Researcher: The target is the carrier domain of probable polyketide synthase 17 from Dictyostelium discoideum.

Target sequence: GDSGSTQAKVISTISELLSIHPSKLNLDTRLKDYGIDSLLTVQLKNWIDKEFTKNLFTHLQLSSSSINSIIQRISSKS

Starting antibody Fv: VH: QVQLVQSGAEVKKPGSSVKVSCKASGYSFTFSFISWVRQAPGQGLEYLGIILLLTDYTNYNEKFKGRVTITADKSTSTAYMELSSLRSEDTAVYYCARLVSGSGFRRYYAEVWGQGTMVTVSS VL: DVVMTQSPLSLPVTLGQPASISCRSSQSLDDGFGYDDLYWFQQRPGQSPRRLIYKASNRDSGVPDRFSGSGSGTDFTLKISRVEAEDVGVYYCMQLQDLVRTFGQGTKLEIK

In silico complex, binder last:
């Protein structure tokens, strides 16, 4: 696998979904603390399921996750 | 500025199909939701379906039971709604509506509607 | 399927007086993220719908502060503190759970 590619993909997608420049993202902040809601969570889960592993996260798990924890979980399952 | 411009009015015969386009301008097309909603003359608003542009995931109103297909062309920033097996009760104005995530700290979603496309189904 | 019920369906109002529109959902609209997925729209004659309120109580940009939304769970209200001539039109509540847009029947607001 390519963990750098996974990291780049996840950061880029979350940056776009949240409309926050990657340089302003704290990778250890929970997505819910950036104000993620049901609409963005559905889109993010749908993207992870398609791009990586289906049903790796529930919607609630995603909102409570940080970018780093998302990357870690994706990488451990690949 | 985000704008949605829809294709022009159509007159169709029963049993045919119509494909309405919805061209988006402005912010990133890929990270938005495009919904289709119709309104028969003198009636309320009725949901047809939605497409999530990041993955092309679609969800449709069961009332239409496979008669509606929503697609998108990311290279032209255009969404399409096709309704097949047309009936006279499909006569309506068809709207596309776009939700775009707002920037920054606050979760503000811009919602933009197209101007509407009149589809008339008559024999 | 979620059913959205508005009342009243016809609302004649004297200019300058308050107006209130109720919307009831057949199931809770609590999204589990601290918000209710309830939205209010205005459709002026001959125009596309315009969103006024998002997530039950938040005014959209450019919406006058005489418009306010309230409520939670299954019961929601749109209020106009002082109706102006430009407020004539049909008002719809809408829910957005699971990406499905379900509209109420609409409330036609008229100046009497």
């Amino acid at each position: 696998g390519d963990s750098g590619s996974t990291q780049a993909k996840v950061i880029s997608t979350i940056s776009e979904l949240l409309s926050i420049h990657p340089s302003k993202l704290n990778l250890d902040t929970r997505l819910k603390d950036y104000g993620i809601d049901s609409l963005l969570t559905v889109q993010l889960k749908n993207w992870i399921d398609k791009e990586f592993t289906k049903n790796l996260f529930t919607h609630l798990q995603l909102s409570s996750s940080s970018i780093n924890s998302i990357i870690q979980r994706i990488s451990s399952k690949s | 500025q985000v704008q949605l411009v829809q294709s022009g009015a159509e007159v169709k015969k029963p049993g045919s199909s119509v494909k309405v386009s919805c061209k988006a301008s402005g912010y990133s097309f890929t990270f938005s939701f495009i919904s289709w909603v119709r309104q028969a003359p003198g009636q309320g608003l009725e949901y047809l379906g939605i497409i999530l542009l990041l993955t092309d995931y679609t969800n449709y109103n069961e009332k239409f039971k496979g008669r509606v297909t929503i697609t998108a062309d990311k290279s032209t920033s255009t969404a399409y709604m096709e309704l097949s097996s047309l009936r006279s009760e499909d006569t309506a104005v068809y709207y596309c509506a776009r939700l775009v995530s707002g920037s920054g700290f606050r979760r503000y979603y811009a919602e933009v509607w197209g101007q509407g496309t009149m589809v008339t189904v008559s024999s | 399927d979620v059913v959205m019920t508005q009342s009243p369906l016809s609302l004649p109002v004297t200019l300058g007086q308050p107006a209130s529109i109720s919307c009831r959902s057949s199931q809770s609209l609590d999204d589990g993220f601290g918000y209710d997925d309830l939205y209010w729209f205005q459709q002026r004659p001959g125009q596309s719908p315009r969103r006024l309120i998002y997530k039950a109580s938040n005014r959209d940009s450019g919406v006058p502060d005489r418009f306010s939304g309230s409520g939670s769970g299954t019961d929601f209200t749109l209020k106009i503190s002082r109706v102006e001539a430009e407020d004539v039109g049909v008002y719809y509540c809408m829910q957005l759970q699971d990406l499905v847009r379900t509209f109420g029947q609409g409330t036609k607001l008229e100046i009497k």

Modeller: All structures here are computed, and the effects on binding are predicted from them rather than measured.

Researcher: Numbering each chain sequentially, the first design is heavy-chain Y109E + light-chain F33Y. What happens?

Modeller: Heavy-chain Tyr109, in CDR-H3, hydrogen-bonds to target Asp37 and lies against Leu39 and Leu40. Light-chain Phe33, in CDR-L1, contacts target Asp37, Ser38, Thr41 and Ser63. Predicted binding is about unchanged, so the starting design stays. The glutamate makes no lasting contact, while the new tyrosine hydrogen-bonds to target Thr41. A loss and a gain may cancel.

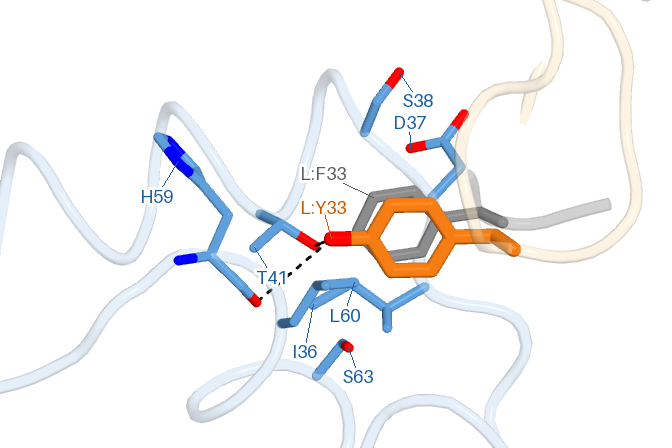
Light-chain F33Y, with the old side chain gray, the new one orange, and target residues including Asp37, Ser38 and Thr41 blue. In every panel, a dashed line is a polar contact in that particular model; the text goes by what most predictions agree on, which may be fewer bonds.

Researcher: What about heavy-chain L54T + S103M?

Modeller: Leu54, in CDR-H2, rests against target Gln43 and Trp47, and Ser103, in CDR-H3, grazes target Ser19. This design ranks worse and is dropped. It has no reliable pose, but threonine may cover the tryptophan less well, or methionine may crowd the interface.

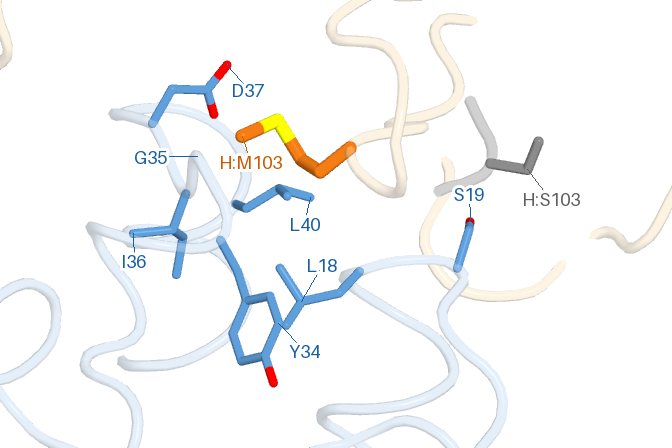
Heavy-chain S103M, overlaid on the earlier pose, near target Leu18, Ser19 and Tyr34.

Researcher: And heavy-chain T55N alone?

Modeller: Thr55, in CDR-H2, touches target Asn46, Trp47 and Lys50, and its backbone hydrogen-bonds to that lysine. The substitution is predicted to be helpful, giving the best design so far. Asparagine keeps these contacts except Asn46. Light-chain Leu99 gains target Leu39, while heavy-chain Phe33 and Leu54 lose target Gln43. These changes don't clearly explain the improvement.

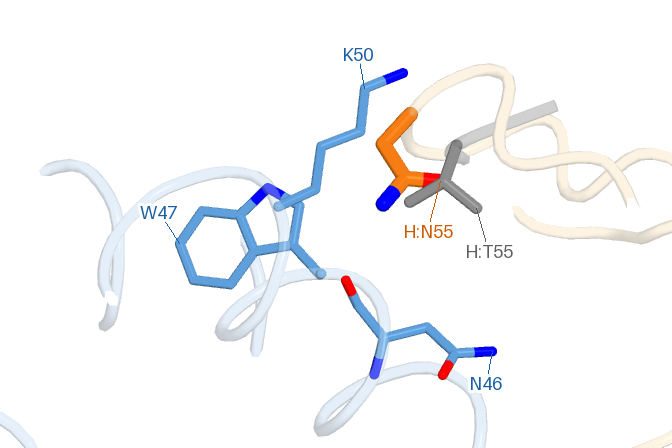
Heavy-chain T55N beside target Asn46, Trp47 and Lys50.

Researcher: Building on that, what does heavy-chain G102S + light-chain F33Y do?

Modeller: Gly102, in CDR-H3, has no stable target contact, and light-chain Phe33 sits against target Ile36, Asp37, Ser38, Thr41 and Ser63. Computed binding goes up, and both substitutions carry forward. The serine remains unengaged. The tyrosine reaches target His59 and Leu60, hydrogen-bonding to Thr41 and to the side chain and backbone of His59. Heavy-chain Leu52 also gains target Trp47, and heavy-chain Asn55 bonds to target Glu51 and the Trp47 backbone. The added tyrosine hydroxyl plausibly suits this polar patch, though serine could contribute by shaping its loop.

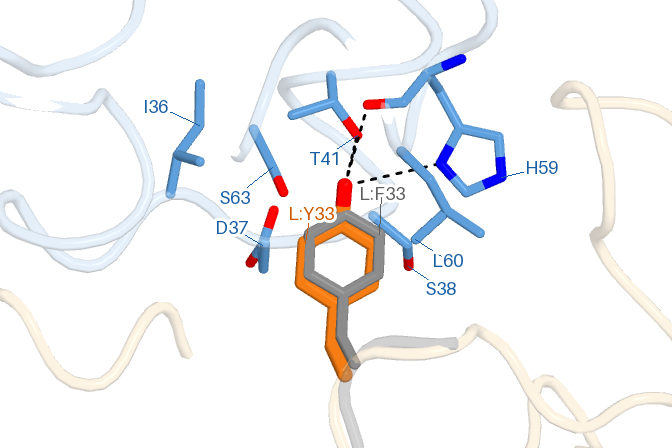
Light-chain F33Y among target Thr41, His59, Leu60 and Ser63.

Researcher: Next is heavy-chain Y109D + light-chain Y33F.

Modeller: Heavy-chain Tyr109 bonds to target Asp37 and touches Leu39, while light-chain Tyr33 makes the hydrogen bonds just described. Predicted binding is far weaker, with no dependable pose. Phenylalanine lacks the bonding hydroxyl, and aspartate may repel target Asp37, but this pair cannot separate the two effects.

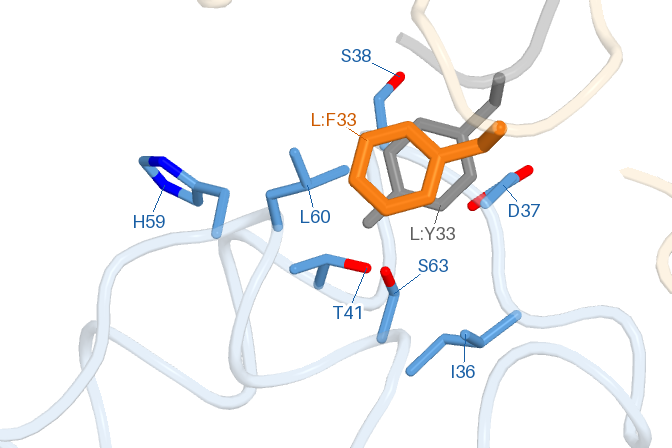
Light-chain Y33F with target Asp37, Thr41 and His59.

Researcher: How does heavy-chain L52N fare?

Modeller: Leu52, in CDR-H2, lies along a target helix at Gln43, Asn46 and Trp47. The predicted effect is strongly negative. The antibody can't be placed with confidence, but a polar amide is probably a poor replacement for a hydrophobic side chain beside the tryptophan ring.

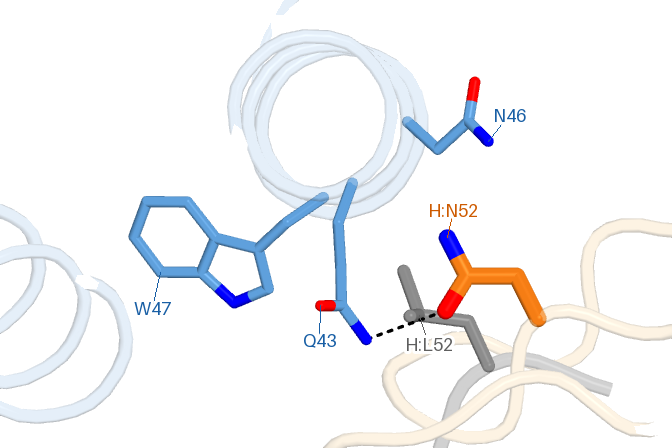
Heavy-chain L52N next to target Gln43, Asn46 and Trp47.

Researcher: What about heavy-chain F31H + light-chain Y33N?

Modeller: Phe31, in CDR-H1, covers target Glu16 and Leu17, and light-chain Tyr33 spans the patch around target Thr41 and His59. The design ranks far worse, and its pose is uncertain. Both replacements are smaller and more polar, so either could sacrifice useful packing.

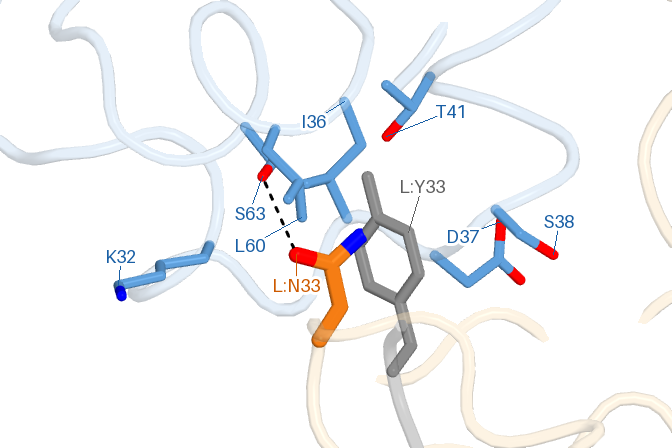
Light-chain Y33N near target Asp37, Ser38, Thr41 and Leu60.

Researcher: And heavy-chain F105G + R107Y, both in CDR-H3?

Modeller: Phe105 only brushes target Ile20, Tyr34 and Gly35, and Arg107 skims target Gly35 and Asp37. The pair is predicted to be harmless, but brings no gain and isn't kept. Glycine has no persistent contact, and tyrosine just reaches target Asp37. There was probably little to lose in this pose.

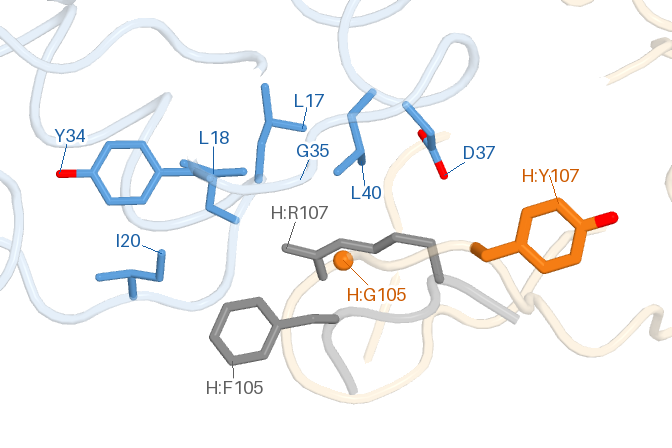
Heavy-chain F105G + R107Y with target Ile20, Tyr34, Gly35 and Asp37.

Researcher: What if that lightly touching phenylalanine becomes tyrosine, heavy-chain F105Y?

Modeller: Computed binding stays about level, and the best design so far stands. The tyrosine finds no steady partner on the target. With both glycine and tyrosine tolerated, this side chain seems to matter little.

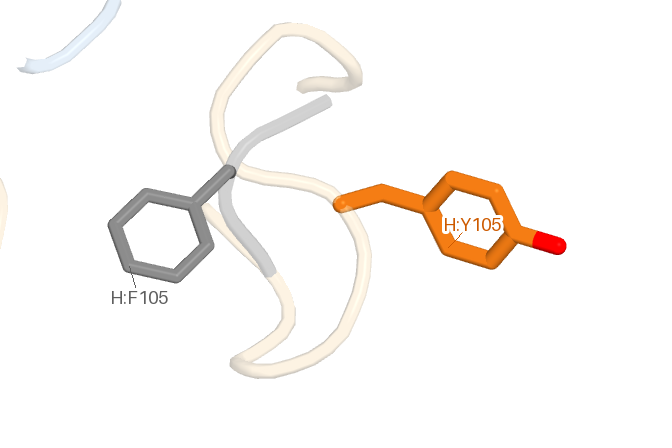
Heavy-chain F105Y, with the old binder overlaid on the new pose and no target residue close enough to draw.

Researcher: What does heavy-chain Y109D do by itself?

Modeller: It removes the tyrosine that meets target Asp37 and Leu39. This is predicted to be very harmful, and no trustworthy pose emerges. Lost ring packing and repulsion from Asp37 are likely causes. Glutamate was tolerated here earlier, perhaps because its longer side chain can turn the charge away, or because the accompanying light-chain F33Y compensated.

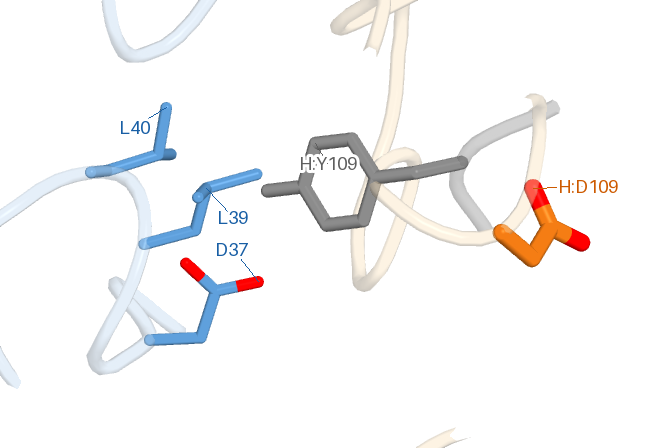
Heavy-chain Y109D, overlaid on the earlier pose, beside target Asp37, Leu39 and Leu40.

Researcher: Back in CDR-H2, how about heavy-chain N55E + Y57E?

Modeller: Asn55 contacts target Trp47 and Lys50, bonding to Glu51 and the Trp47 backbone. Tyr57 leans on target Asn46 and Lys50. Computed binding goes down sharply, leaving the pose unresolved. Although target Lys50 might attract a glutamate, nearby Glu51 could repel it, and losing the tyrosine ring may also cost packing.

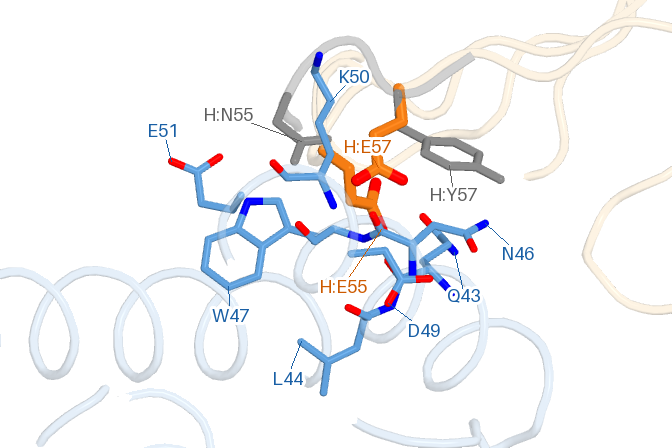
Heavy-chain N55E + Y57E, overlaid on the earlier pose, with target Asn46, Trp47, Lys50 and Glu51.

Researcher: And heavy-chain N55H + light-chain L96F?

Modeller: Asn55 has those same hydrogen bonds, while Leu96, in CDR-L3, has no consistent target contact at this stage. The predicted effect is negative. Histidine keeps target Trp47 and bonds through its own backbone to Lys50, but lacks asparagine's bonds. Phenylalanine reaches target Leu39, and heavy-chain Arg106 bonds to the target Tyr34 backbone. However, heavy-chain Leu52, Tyr57 and Leu99 lose target Trp47, Lys50 and Leu39, respectively. The bulkier replacements may unsettle the surrounding fit.

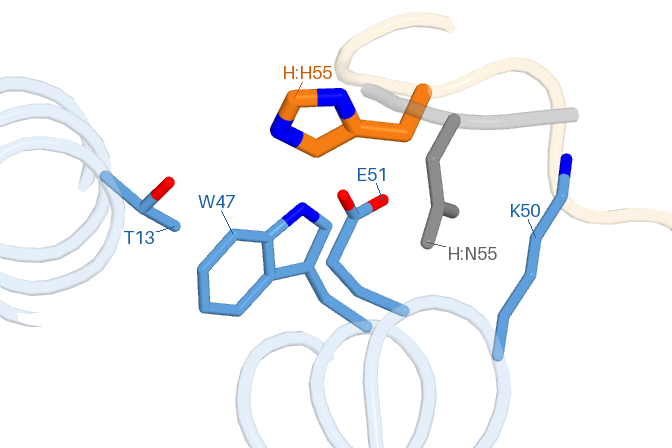
Heavy-chain N55H near target Trp47, Lys50 and Glu51.

Researcher: What comes of heavy-chain Y109D + light-chain D98I?

Modeller: Tyr109 engages target Asp37 and Leu39, whereas Asp98, in CDR-L3, hardly reaches target Val42. The combination ranks far worse and yields no convincing pose. Y109D alone is enough for such a drop, so this says little about the isoleucine.

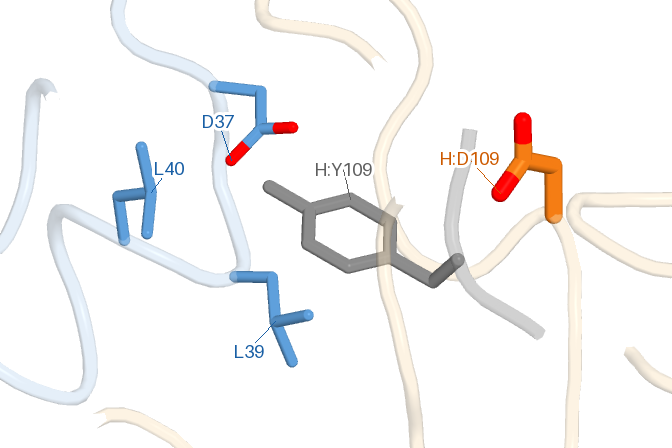
Heavy-chain Y109D, placed on the earlier pose, with target Asp37, Leu39 and Leu40.

Researcher: And heavy-chain R107K + Y109D?

Modeller: Arg107 lightly touches target Gly35 and Asp37, the residue to which Tyr109 bonds. Predicted binding is much weaker, again without a reliable pose. Lysine merely preserves the existing positive charge and apparently cannot make up for Y109D.

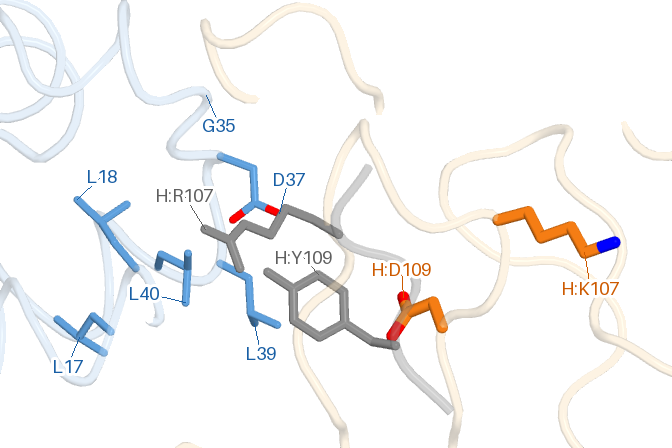
Heavy-chain R107K + Y109D, overlaid on the earlier pose, near target Gly35, Asp37, Leu39 and Leu40.

Researcher: What about heavy-chain F31Y + N55S?

Modeller: Phe31 lies against target Glu16 and Leu17, and Asn55 bonds to target Glu51 and the Trp47 backbone. This design ranks better and becomes the best design so far. Tyrosine keeps the ring's contacts, while serine touches target Asn46 and bonds through its backbone to Lys50.

The pose also shifts. Heavy-chain Asp56 forms a salt bridge with target Lys50, heavy-chain Leu54 regains target Gln43, and heavy-chain Arg107 bonds to the target Tyr34 backbone. Heavy-chain Leu52, Tyr57 and Leu99 lose the same contacts as in the histidine design, so those losses alone don't decide the outcome. The new polar interactions may explain the gain, but neither substitution can be credited separately.

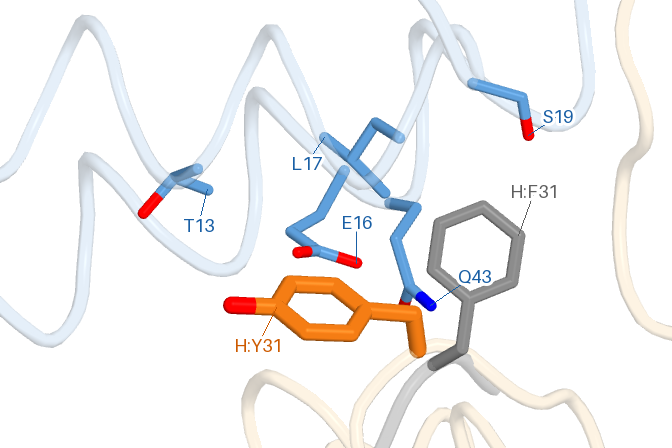
Heavy-chain F31Y beside target Thr13, Glu16 and Leu17.

Researcher: From there, how does heavy-chain F33Y + light-chain Q97L do?

Modeller: Heavy-chain Phe33, in CDR-H1, contacts target Leu39 and Gln43. Gln97, in CDR-L3, has no regular target partner. Computed binding goes down steeply. The tyrosine meets target Leu39 and Leu40 in a shifted pose, and the leucine stays unengaged. Some contacts appear, including a bond from the heavy-chain Ser32 backbone to target Gln43. However, the salt bridge to target Lys50 disappears, as do heavy-chain Arg107's bonds to the target Leu18 and Gly35 backbones. The hydroxyl may force the shift, or the leucine may act indirectly through its loop.

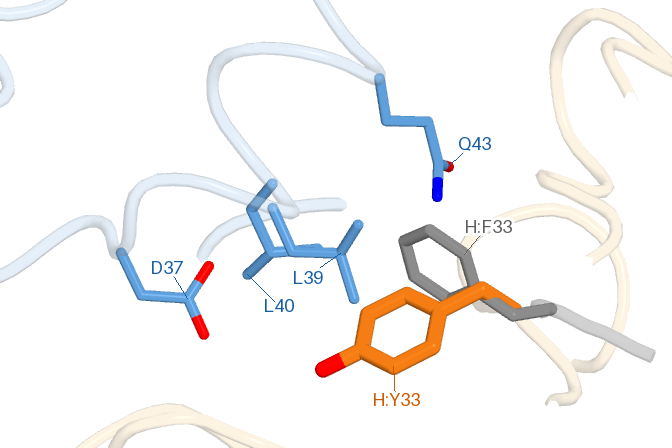
Heavy-chain F33Y among target Asp37, Leu39, Leu40 and Gln43.

Researcher: And heavy-chain L54I + light-chain Y33N?

Modeller: Leu54 now touches target Leu17, Gln43 and Trp47. Light-chain Tyr33 covers target Ile36, Asp37, Ser38 and Ser63, without its earlier hydrogen bonds. The pair is predicted to be very harmful. Isoleucine loses Leu17, and asparagine only skims the tyrosine's patch. Heavy-chain Arg107 loses its bonds to the target backbone, although heavy-chain Tyr109 gains one at target Leu40 and light-chain Leu96 reaches target Leu39. Losing the ring is a plausible cause in both Y33N designs, but neither isolates it.

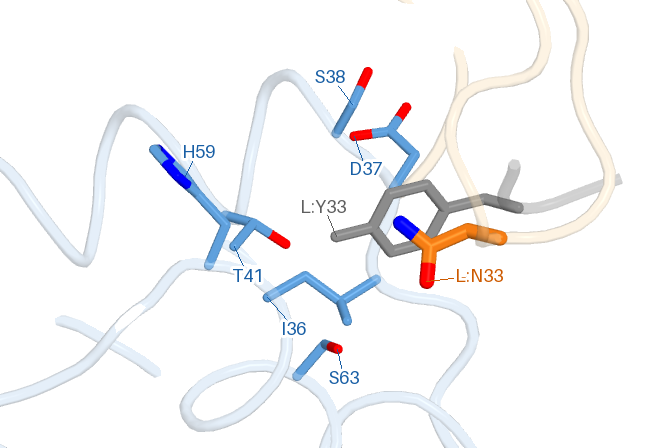
Light-chain Y33N with target Ile36, Asp37, Ser38 and Ser63.

Researcher: Which design is best overall?

Modeller: The one carrying heavy-chain F31Y + T55S + G102S and light-chain F33Y. It ranks far better than the start, and its interface is predicted with moderate confidence.

Final sequences: VH: QVQLVQSGAEVKKPGSSVKVSCKASGYSFTYSFISWVRQAPGQGLEYLGIILLLSDYTNYNEKFKGRVTITADKSTSTAYMELSSLRSEDTAVYYCARLVSSSGFRRYYAEVWGQGTMVTVSS VL: DVVMTQSPLSLPVTLGQPASISCRSSQSLDDGYGYDDLYWFQQRPGQSPRRLIYKASNRDSGVPDRFSGSGSGTDFTLKISRVEAEDVGVYYCMQLQDLVRTFGQGTKLEIK

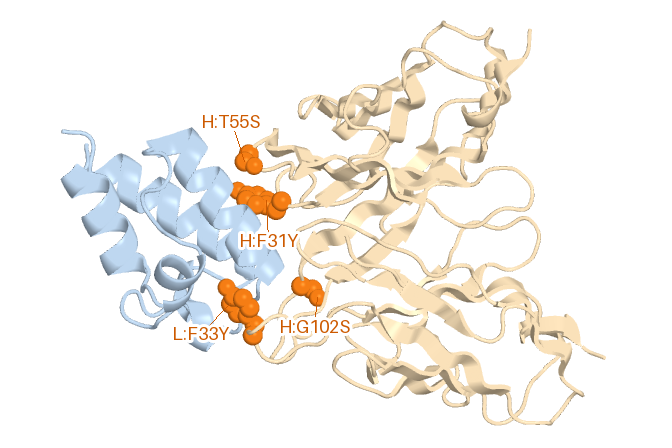
The whole final complex, with the target pale blue, the binder pale orange and side chains that differ from the start as orange spheres.

Researcher: So what does this target want from a binder?

Modeller: The predictions favor aromatic rings around target Asp37 through Leu40: tyrosines at heavy-chain 109 and light-chain 33, and phenylalanine at heavy-chain 33. Light-chain Lys55 supplies a positive partner for target Asp37. Another ring, tyrosine or phenylalanine at heavy-chain 31, covers target Glu16 and Leu17.

Along the target helix from Val42 to Lys50, they favor heavy-chain leucines at 52 and 54, a small neutral polar residue such as serine or asparagine at 55, aspartate at 56 and tyrosine at 57. Heavy-chain Arg107 bonds to the target backbone in the final pose, though it looked replaceable earlier, and heavy-chain 105 appears permissive.

The clearest things to avoid are aspartate at heavy-chain 109 and asparagine at heavy-chain 52, each predicted to be very harmful alone. Paired substitutions also argue, less directly, against shrinking light-chain Tyr33, replacing heavy-chain Leu54, or putting glutamates at heavy-chain 55 and 57.